An arginine is the most distinctive residue of this site: a positive charge within reach of a patch rich in greasy side chains. The target is an HTH araC/xylS-type domain-containing protein from Bacteroidota, and proteins with such domains typically bind DNA and regulate transcription. All structures and binding outcomes in this document are computed, not measured in an experiment.

Target sequence: MSVFIILIGYFGLKQKEIFIQYPDSSIEYVTEPKPKYSGVVMKETDAKKYVSKIRSFMSNEKPYLDANLSLPGLAEKLNIPSHHLSRVINEQFNVNFFDFVNQYRVDEVKSRMDNPEFENLTILGIAFDCGFNTKSAFNRVFKKLTGFTPSEYKKQL

Starting binder sequence: DLYYYIRDMYQMKKEQIDAALGDIEDEEENGEGGETAEERRRRKEMLREEKRQVKRQYRIAMAILMANQ

This is the structural model for those sequences.
Amino acid sequence: MSVFIILIGYFGLKQKEIFIQYPDSSIEYVTEPKPKYSGVVMKETDAKKYVSKIRSFMSNEKPYLDANLSLPGLAEKLNIPSHHLSRVINEQFNVNFFDFVNQYRVDEVKSRMDNPEFENLTILGIAFDCGFNTKSAFNRVFKKLTGFTPSEYKKQL
Amino acid sequence: DLYYYIRDMYQMKKEQIDAALGDIEDEEENGEGGETAEERRRRKEMLREEKRQVKRQYRIAMAILMANQ
Repeated sequence: MSVFIILIGYFGLKQKEIFIQYPDSSIEYVTEPKPKYSGVVMKETDAKKYVSKIRSFMSNEKPYLDANLSLPGLAEKLNIPSHHLSRVINEQFNVNFFDFVNQYRVDEVKSRMDNPEFENLTILGIAFDCGFNTKSAFNRVFKKLTGFTPSEYKKQL
Repeated sequence: DLYYYIRDMYQMKKEQIDAALGDIEDEEENGEGGETAEERRRRKEMLREEKRQVKRQYRIAMAILMANQ
């Protein structure tokens, strides 16, 4: 349960000046700031190579079908540093990692709903085979990305 | 570039917790599972507390990151 805490602490320690303040419930919530600069400018040719490599890998190997796919895991398979992969997805694909993977999963579900090979599977059965872990996550993501519930979408096929 | 990495890791953990909460709520509505109502309530409380902890740690990590830029 504390893997997130360990990861945050590790990267904070690498910054060398970690000031652990007393937790204060009065700290105001602010909108998430974007970095105002990038210390490392990614060359346009390198960005295009990363985008092409990522797209090809997603299409050919379909890593998104694995429900346990993680950002570090995908980065390792691509032989790209995790923070570079995160940057490319956010800056070049204009989505976060969670939505990036789930768009591929939703597209796979949509494809299988329309494919006679899978006509004997339930919608949830297809969703679980496409990398969704739970009914509630699938329904929420599918509606967010398609505008329809899975049942509504299937009726229109 | 730790900004996007920290944000993506936070988003993944938050969604994991929200999905677990949604599953418990589905079990309540459908009457599924062998848990009592009190056991489900306790599991939801634990998940909500974890969500608050993760959010607090995220905000601290982002504050440290922004202060060191």

The arginine is the target's R140. Near it lie the target's F97 and F98; elsewhere the site offers F4, L7, F11 and L71, along with the polar S82, H83, S86 and N90. The binder is a 69-residue minibinder whose first helix makes most of the contacts, with a second helix adding a few. In the starting model, binder E15 forms a salt bridge with R140, and binder D8 hydrogen-bonds to S86 and N90. Each variant below is compared with the parent sequence, the best design so far.

### Variant 1: Y5->I

Y5 sits near the start of the binder's first helix. Its side chain rests against the target's L71, S82 and H83, while its backbone hydrogen-bonds to S86. The mutation to isoleucine is strongly disfavored by the calculation, so the parent sequence stays. The model finds no reliable placement for I5, so its contacts cannot be read. Isoleucine is smaller and lacks the aromatic ring, which may be what this mixed greasy and polar spot misses.

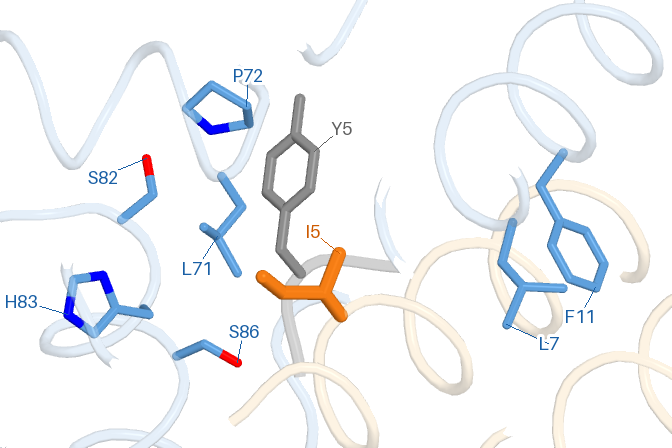
Y5->I in close-up, with the old side chain gray, the new one orange and target residues including L71, S82, H83 and S86 blue. These views use one predicted model apiece and draw its polar contacts as dashes; the text goes by what most predictions agree on, which may be fewer bonds.

### Variant 2: Y10->I

Y10, further along the same helix, lies against the target's F4. With isoleucine here, the binder is predicted to bind far more weakly, and the parent sequence is unchanged. Again the model gives no trustworthy pose. Both residues can make nonpolar contact, but only tyrosine brings an aromatic ring to F4, a plausible reason for the loss.

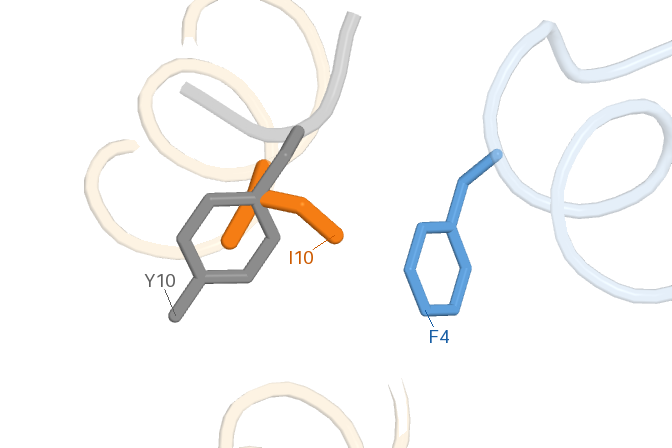
Close-up of Y10->I beside the target's F4.

### Variant 3: E15->M

E15 does two jobs in the parent: it packs against the target's F98 and pairs its negative charge with R140. The calculation strongly disfavors methionine, and E15 is kept. No dependable pose emerges for M15. Methionine could still suit F98, but it has no charge to offer R140, so the lost salt bridge is the likeliest explanation.

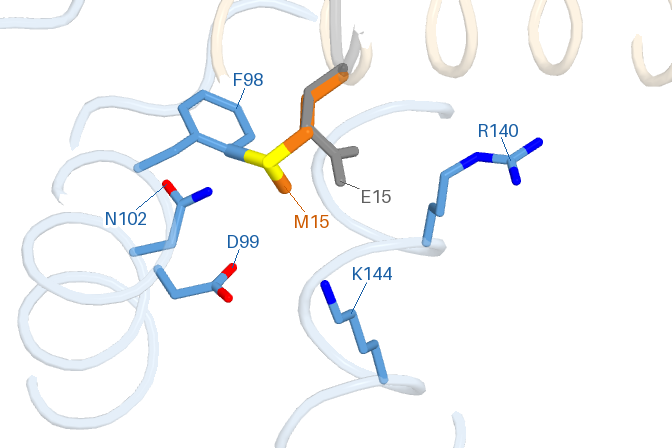
Close-up of E15->M, with the target's F98 and R140 among the residues drawn.

### Variant 4: M12->D/A61->G

M12, on the first helix, packs against the target's F97; A61, on the second, only grazes I8. Together the two mutations are disfavored by the calculation, and neither is carried forward. The binder shifts, D12 keeps only a slight contact with F98, and G61 still grazes I8. A charged aspartate is a poor match for phenylalanine, but the pair was not separated, so the blame cannot be assigned.

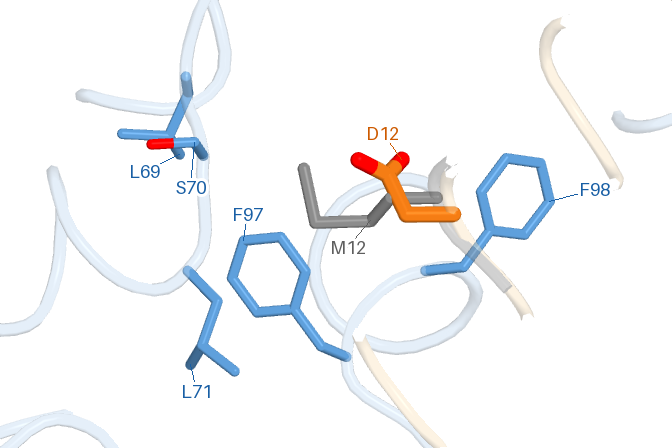
Close-up of the M12->D mutation, with the target's F97 and F98 among the residues drawn.

### Variant 5: Q69->I

Q69 is the binder's last residue, in a loop, lightly touching the target's P35. Isoleucine here is predicted to bind more weakly, so the parent sequence keeps its glutamine. The model offers no confident position for I69. With so little contact to begin with, the interface does not explain the result.

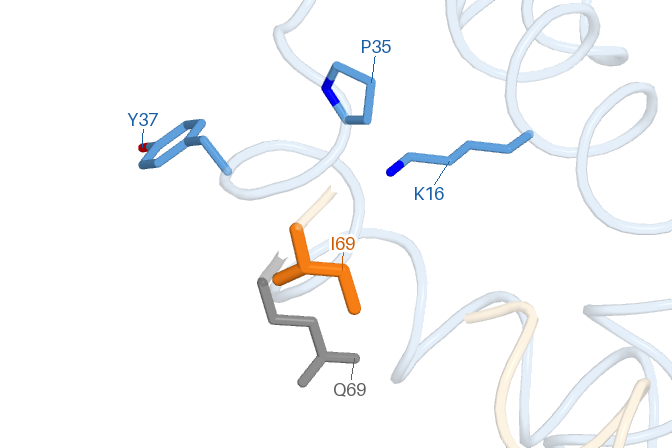
Close-up of Q69->I, with the target's K16, P35 and Y37 drawn.

### Variant 6: L2->I/A61->L

L2 packs against the target's F11 at the start of the binder's first helix, and A61 again grazes I8. This double variant is disfavored by the calculation, and the parent sequence stands. In the shifted pose, I2 loses F11 and brushes G12 and L13, while L61 makes only slight contact with I5. The lost packing on F11 may contribute, though the two mutations cannot be told apart.

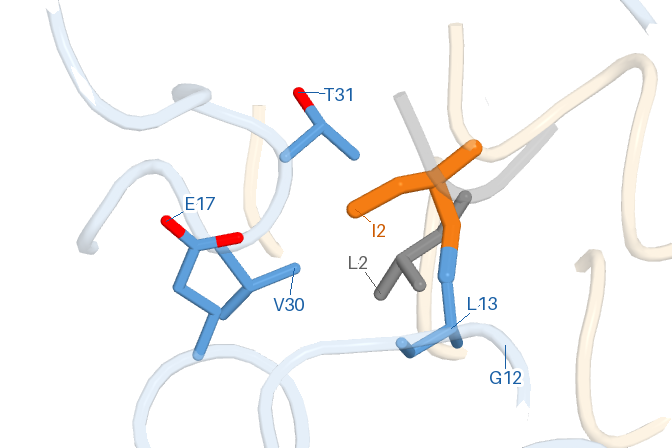
Close-up of L2->I, the old binder laid onto the new pose, with the target's G12 and L13 among the residues drawn.

### Variant 7: R48->L

R48 lies on the second helix and has no steady contact with the target. Replacing it with leucine is favored by the calculation, so L48 joins the parent sequence. The new side chain does not reach the target either, although the binder's pose shifts. The contacts leave this gain unexplained.

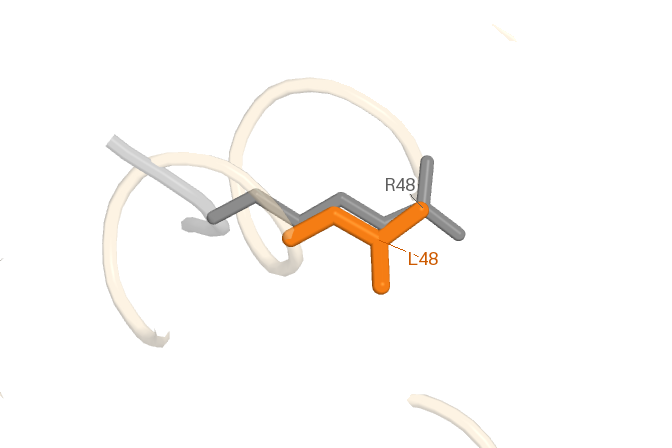
Close-up of R48->L, where no target residue is close enough to be drawn.

### Variant 8: Y5->H

In the new parent sequence, Y5 touches the target's F11 as well as L71, S82 and H83, and its backbone still hydrogen-bonds to S86. Histidine is predicted to bind far more weakly, and Y5 remains. The variant has no reliable pose. Histidine is aromatic, but smaller and more polar than tyrosine, so it probably serves the greasy neighbors F11 and L71 less well.

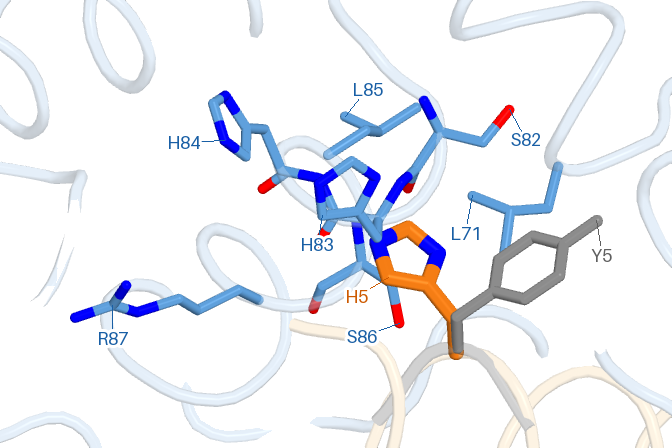
Close-up of Y5->H, the variant laid onto the earlier design's pose, with the target's L71, S82, H83 and S86 among the residues drawn.

### Variant 9: Y4->V

The neighboring Y4 packs against the target's Y37, S86, R87, N90 and E91, and its backbone hydrogen-bonds to S86. The change to valine is strongly disfavored by the calculation and is set aside. V4 cannot be placed with confidence. It is much smaller than tyrosine and has no ring, so it likely covers less of this broad, largely polar surface.

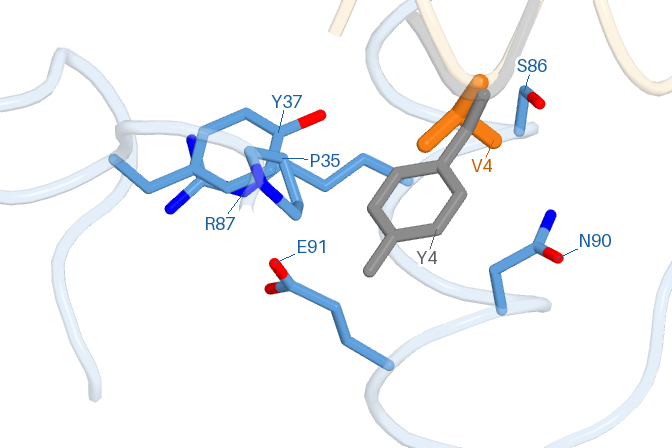
Close-up of Y4->V, the variant laid onto the earlier design's pose, with the target's Y37, S86, R87, N90 and E91 among the residues drawn.

### Variant 10: D18->I/K51->L

D18, on the first helix, just touches the target's R140; K51, on the second, has no steady target contact. The pair is favored by the calculation, and both mutations enter the parent sequence. The binder shifts, and I18 now packs against R140, while L51 still has no steady contact with the target. Arginine's side chain has a nonpolar stretch that isoleucine can cover, which may help, but L51's share is unknown.

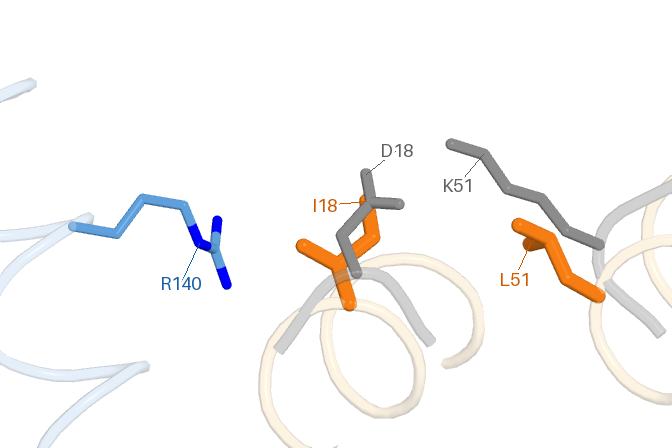
Close-up of D18->I/K51->L, with the target's R140 drawn.

### Variant 11: Q11->I

Q11 sits on the first helix, in slight contact with the target's N96 and F98. With isoleucine, the binder is predicted to bind more tightly, and I11 becomes part of the parent sequence. After a shift in pose, I11 packs against both residues. Elsewhere, binder M9 loses its packing on the target's F4 and binder Q57 its packing on I5. A nonpolar side chain against F98 is the probable benefit, and it may outweigh those losses.

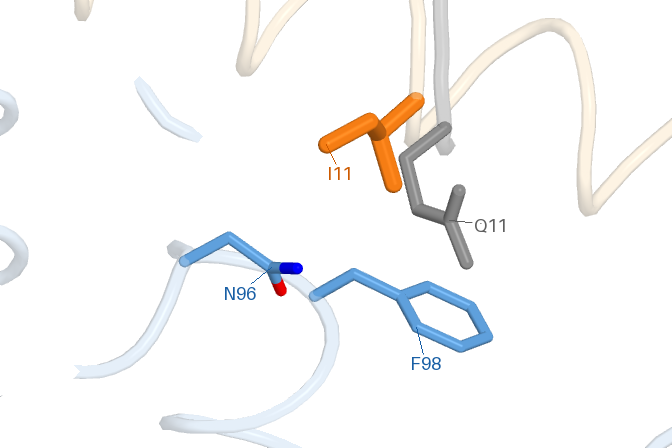
Close-up of Q11->I beside the target's N96 and F98.

### Variant 12: Y5->Q

Y5 now packs against the target's L7, L71, S82 and H83, with its backbone hydrogen bond to S86 intact. Glutamine is strongly disfavored by the calculation, leaving the parent sequence as it was. Q5 merely brushes S82, H83 and S86. The pose shifts: binder Y4 loses its backbone hydrogen bond to S86 and its packing there, and L2 leaves H83. Y4 gains a hydrogen bond to E91, A61 packs on L7 and M66 on P33, without rescuing the variant. Like isoleucine and histidine, glutamine lacks tyrosine's large ring, the likely cause.

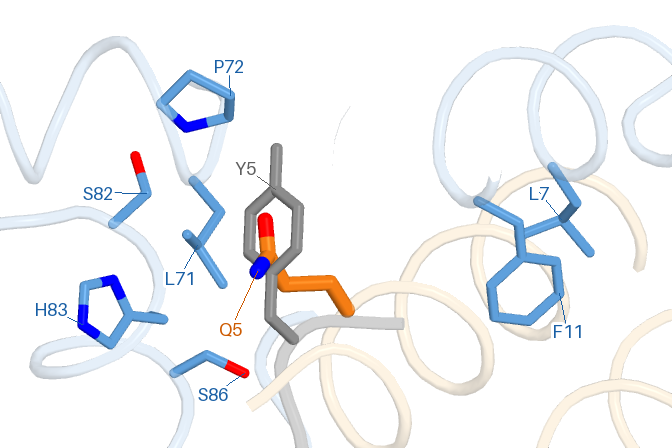
Close-up of Y5->Q, with the target's L7, L71, S82, H83 and S86 among the residues drawn.

### Variant 13: D1->S

D1, the first residue of the binder, lightly touches the target's H83, H84 and R87. Serine makes no real difference to predicted binding, and the parent sequence keeps D1. S1 grazes only H83, in a shifted pose. Although aspartate could attract R87, its contact in this parent is slight, so little may be lost.

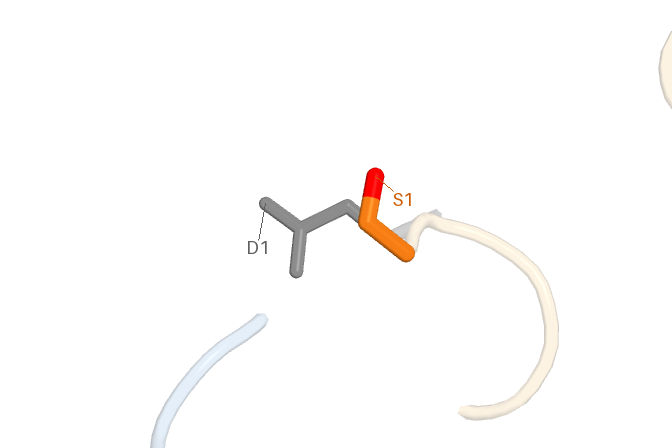
Close-up of D1->S, the old binder laid onto the new pose, with no target residue close enough to be drawn.

### Variant 14: D1->S/K55->Y

The serine returns, now with a mutation at K55, a second-helix residue that has no steady target contact. D1 starts from the same light touches on H83, H84 and R87. Predicted binding is again about level with the parent sequence, which is retained. S1 grazes H83 and Y55 makes no steady contact with the target, so Y55 has no visible way to help directly.

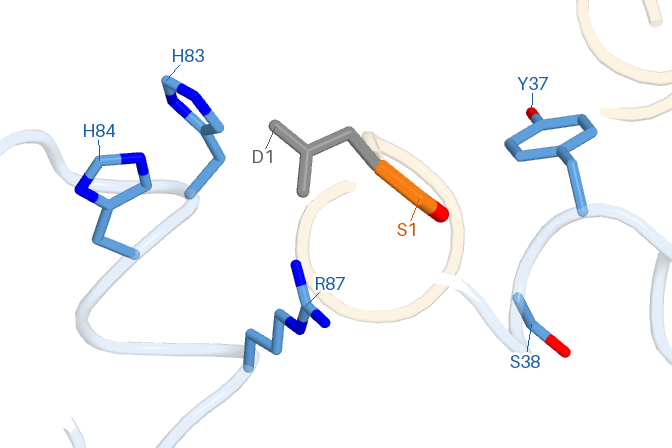
Close-up of the D1->S mutation in this variant, with the target's H83, H84 and R87 among the residues drawn.

### Variant 15: R41->E

R41, on the second helix, makes no steady contact with the target. Reversing its charge leaves predicted binding essentially unchanged, and the mutation is not kept. E41 is equally out of contact, which fits the flat result. Binder I60 does gain packing on the target's Y22, with no evident payoff.

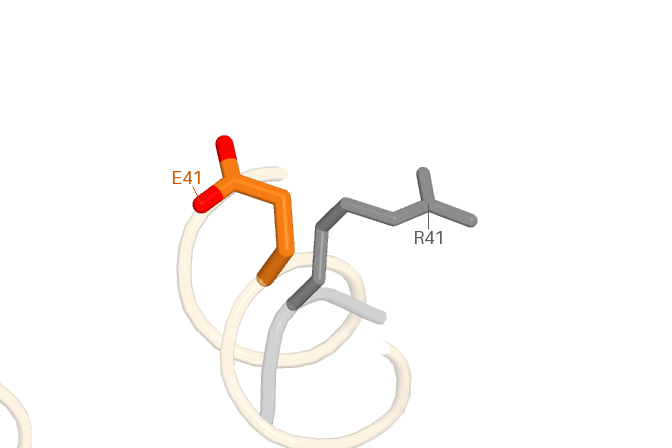
Close-up of R41->E, where no target residue is close enough to be drawn.

### Variant 16: A19->V/D26->F

Both residues are on the binder's first helix: A19 packs against the target's A137, and D26 slightly touches K135 and S136. The double variant is predicted to bind more weakly, so the parent sequence holds. V19 still packs on A137, but F26 has no steady target contact; the pose shifts and binder Q57 gains packing on I5. Losing a negative charge near K135 may matter, but the two mutations were not tested apart.

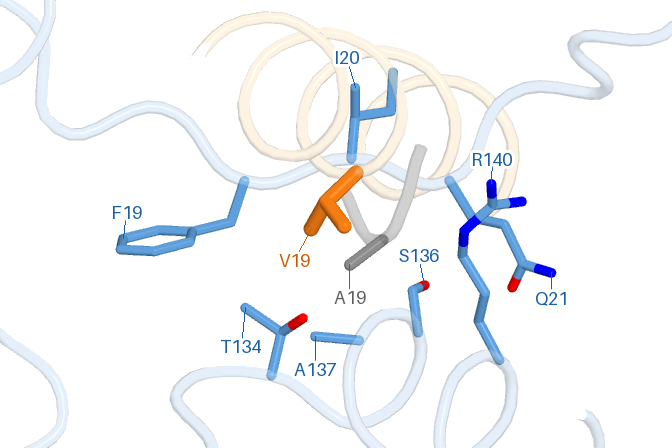
Close-up of the A19->V mutation, with the target's S136, A137 and R140 among the residues drawn.

### Variant 17: Y4->F

Y4 packs against the target's S86, R87, N90 and E91, with its backbone hydrogen-bonded to S86. Phenylalanine removes only the hydroxyl, and the calculation rates the variant on a par with the parent sequence, which is kept. The new side chain preserves all these contacts. As the pose shifts, binder M9 gains packing on the target's F4, and binder Q57 on I5. The ring appears to matter more here than the hydroxyl.

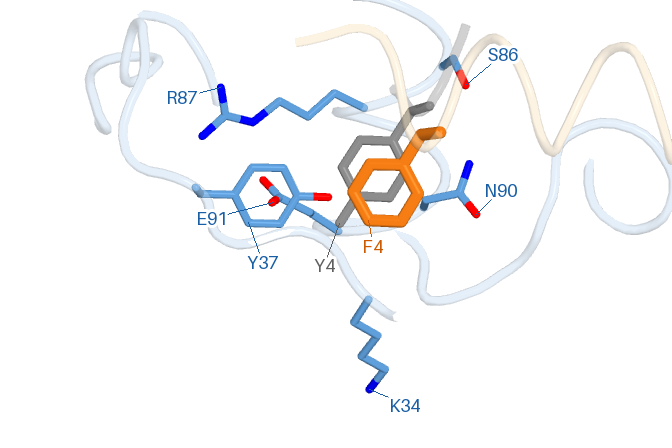
Close-up of Y4->F, with the target's S86, R87, N90 and E91 among the residues drawn.

### Variant 18: Q16->K/R59->L

Neither Q16, on the first helix, nor R59, on the second, has steady contact with the target. Changing both brings no meaningful change in predicted binding, and the parent sequence carries on without them. K16 remains out of contact, while L59 packs on the target's V30 in a shifted pose. That new greasy contact yields no clear net gain, and the contacts do not show why.

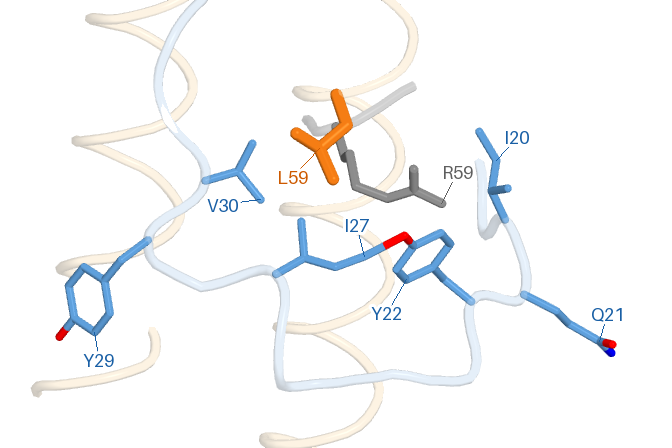
Close-up of the R59->L mutation, with the target's V30 among the residues drawn.

### Variant 19: Y4->I

Y4 starts from the same packing on the target's S86, R87, N90 and E91 and the same backbone hydrogen bond to S86. Isoleucine is strongly disfavored by the calculation, and Y4 stays. I4 keeps the hydrogen bond and most of the packing but loses E91, while neighboring Y5 loses its own backbone hydrogen bond to S86. Isoleucine, like valine, has no aromatic ring, the feature phenylalanine retained, and that is the probable difference.

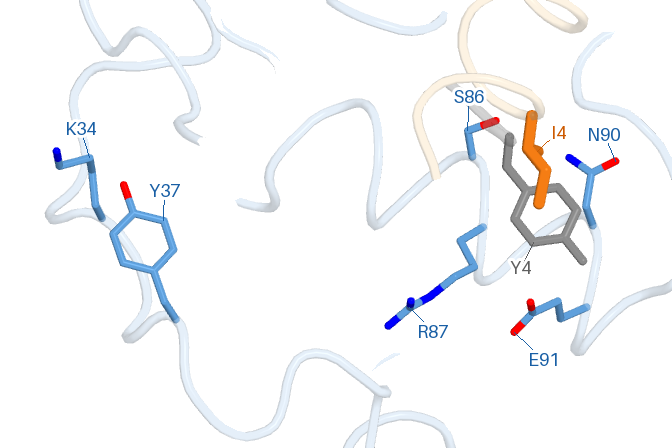
Close-up of Y4->I, with the target's S86, R87, N90 and E91 among the residues drawn.

### The best design

The best design is the parent sequence reached with Q11->I. It carries R48->L, D18->I, K51->L and Q11->I, and is predicted to bind far more tightly than the starting binder.

Final binder sequence: DLYYYIRDMYIMKKEQIIAALGDIEDEEENGEGGETAEERRRRKEMLLEELRQVKRQYRIAMAILMANQ

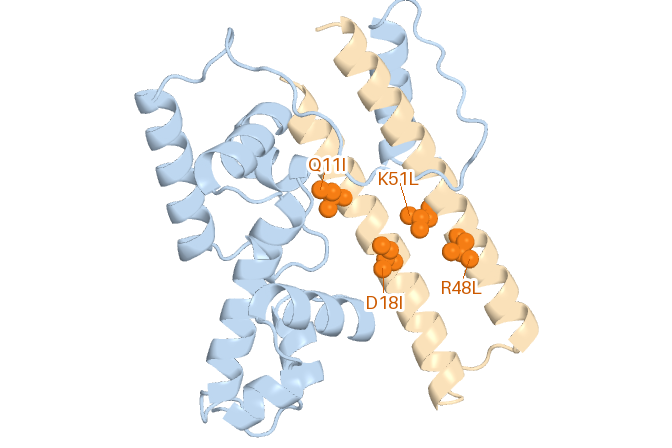
The whole final complex, target pale blue and binder pale orange, with the side chains that differ from the start as orange spheres.

### What this target wants from a binder

The predictions favor a first helix that carries most of the interface. At position 5 they favor tyrosine: isoleucine, histidine and glutamine are all strongly disfavored beside the target's L7, L71, S82 and H83. Position 4 wants an aromatic ring over S86, R87, N90 and E91; phenylalanine matches tyrosine, while valine and isoleucine do not. Tyrosine at position 10 suits the target's F4 better than isoleucine does.

Position 15 calls for a negative charge to meet R140, from a side chain that can also lie against F98. Nearby, isoleucine at position 11 is favored against N96 and F98. Isoleucine at 18 packs on R140, but its benefit is tied to the leucine at 51. In the final model, binder D8 hydrogen-bonds to S86, N90 and the backbone of F97; it was never varied, so keeping it is prudent rather than proven.

Avoid trading the aromatic residues at 4, 5 and 10 for aliphatic ones, or the acid at 15 for a neutral side chain. Be cautious at 2, 12, 19, 26 and 61, where paired mutations did worse without revealing which was at fault, and at 69, where isoleucine did worse for no visible reason. Positions 1 and 41 tolerate the changes tried. Leucine at 48 is favored without touching the target, a reminder that contacts alone do not explain every prediction.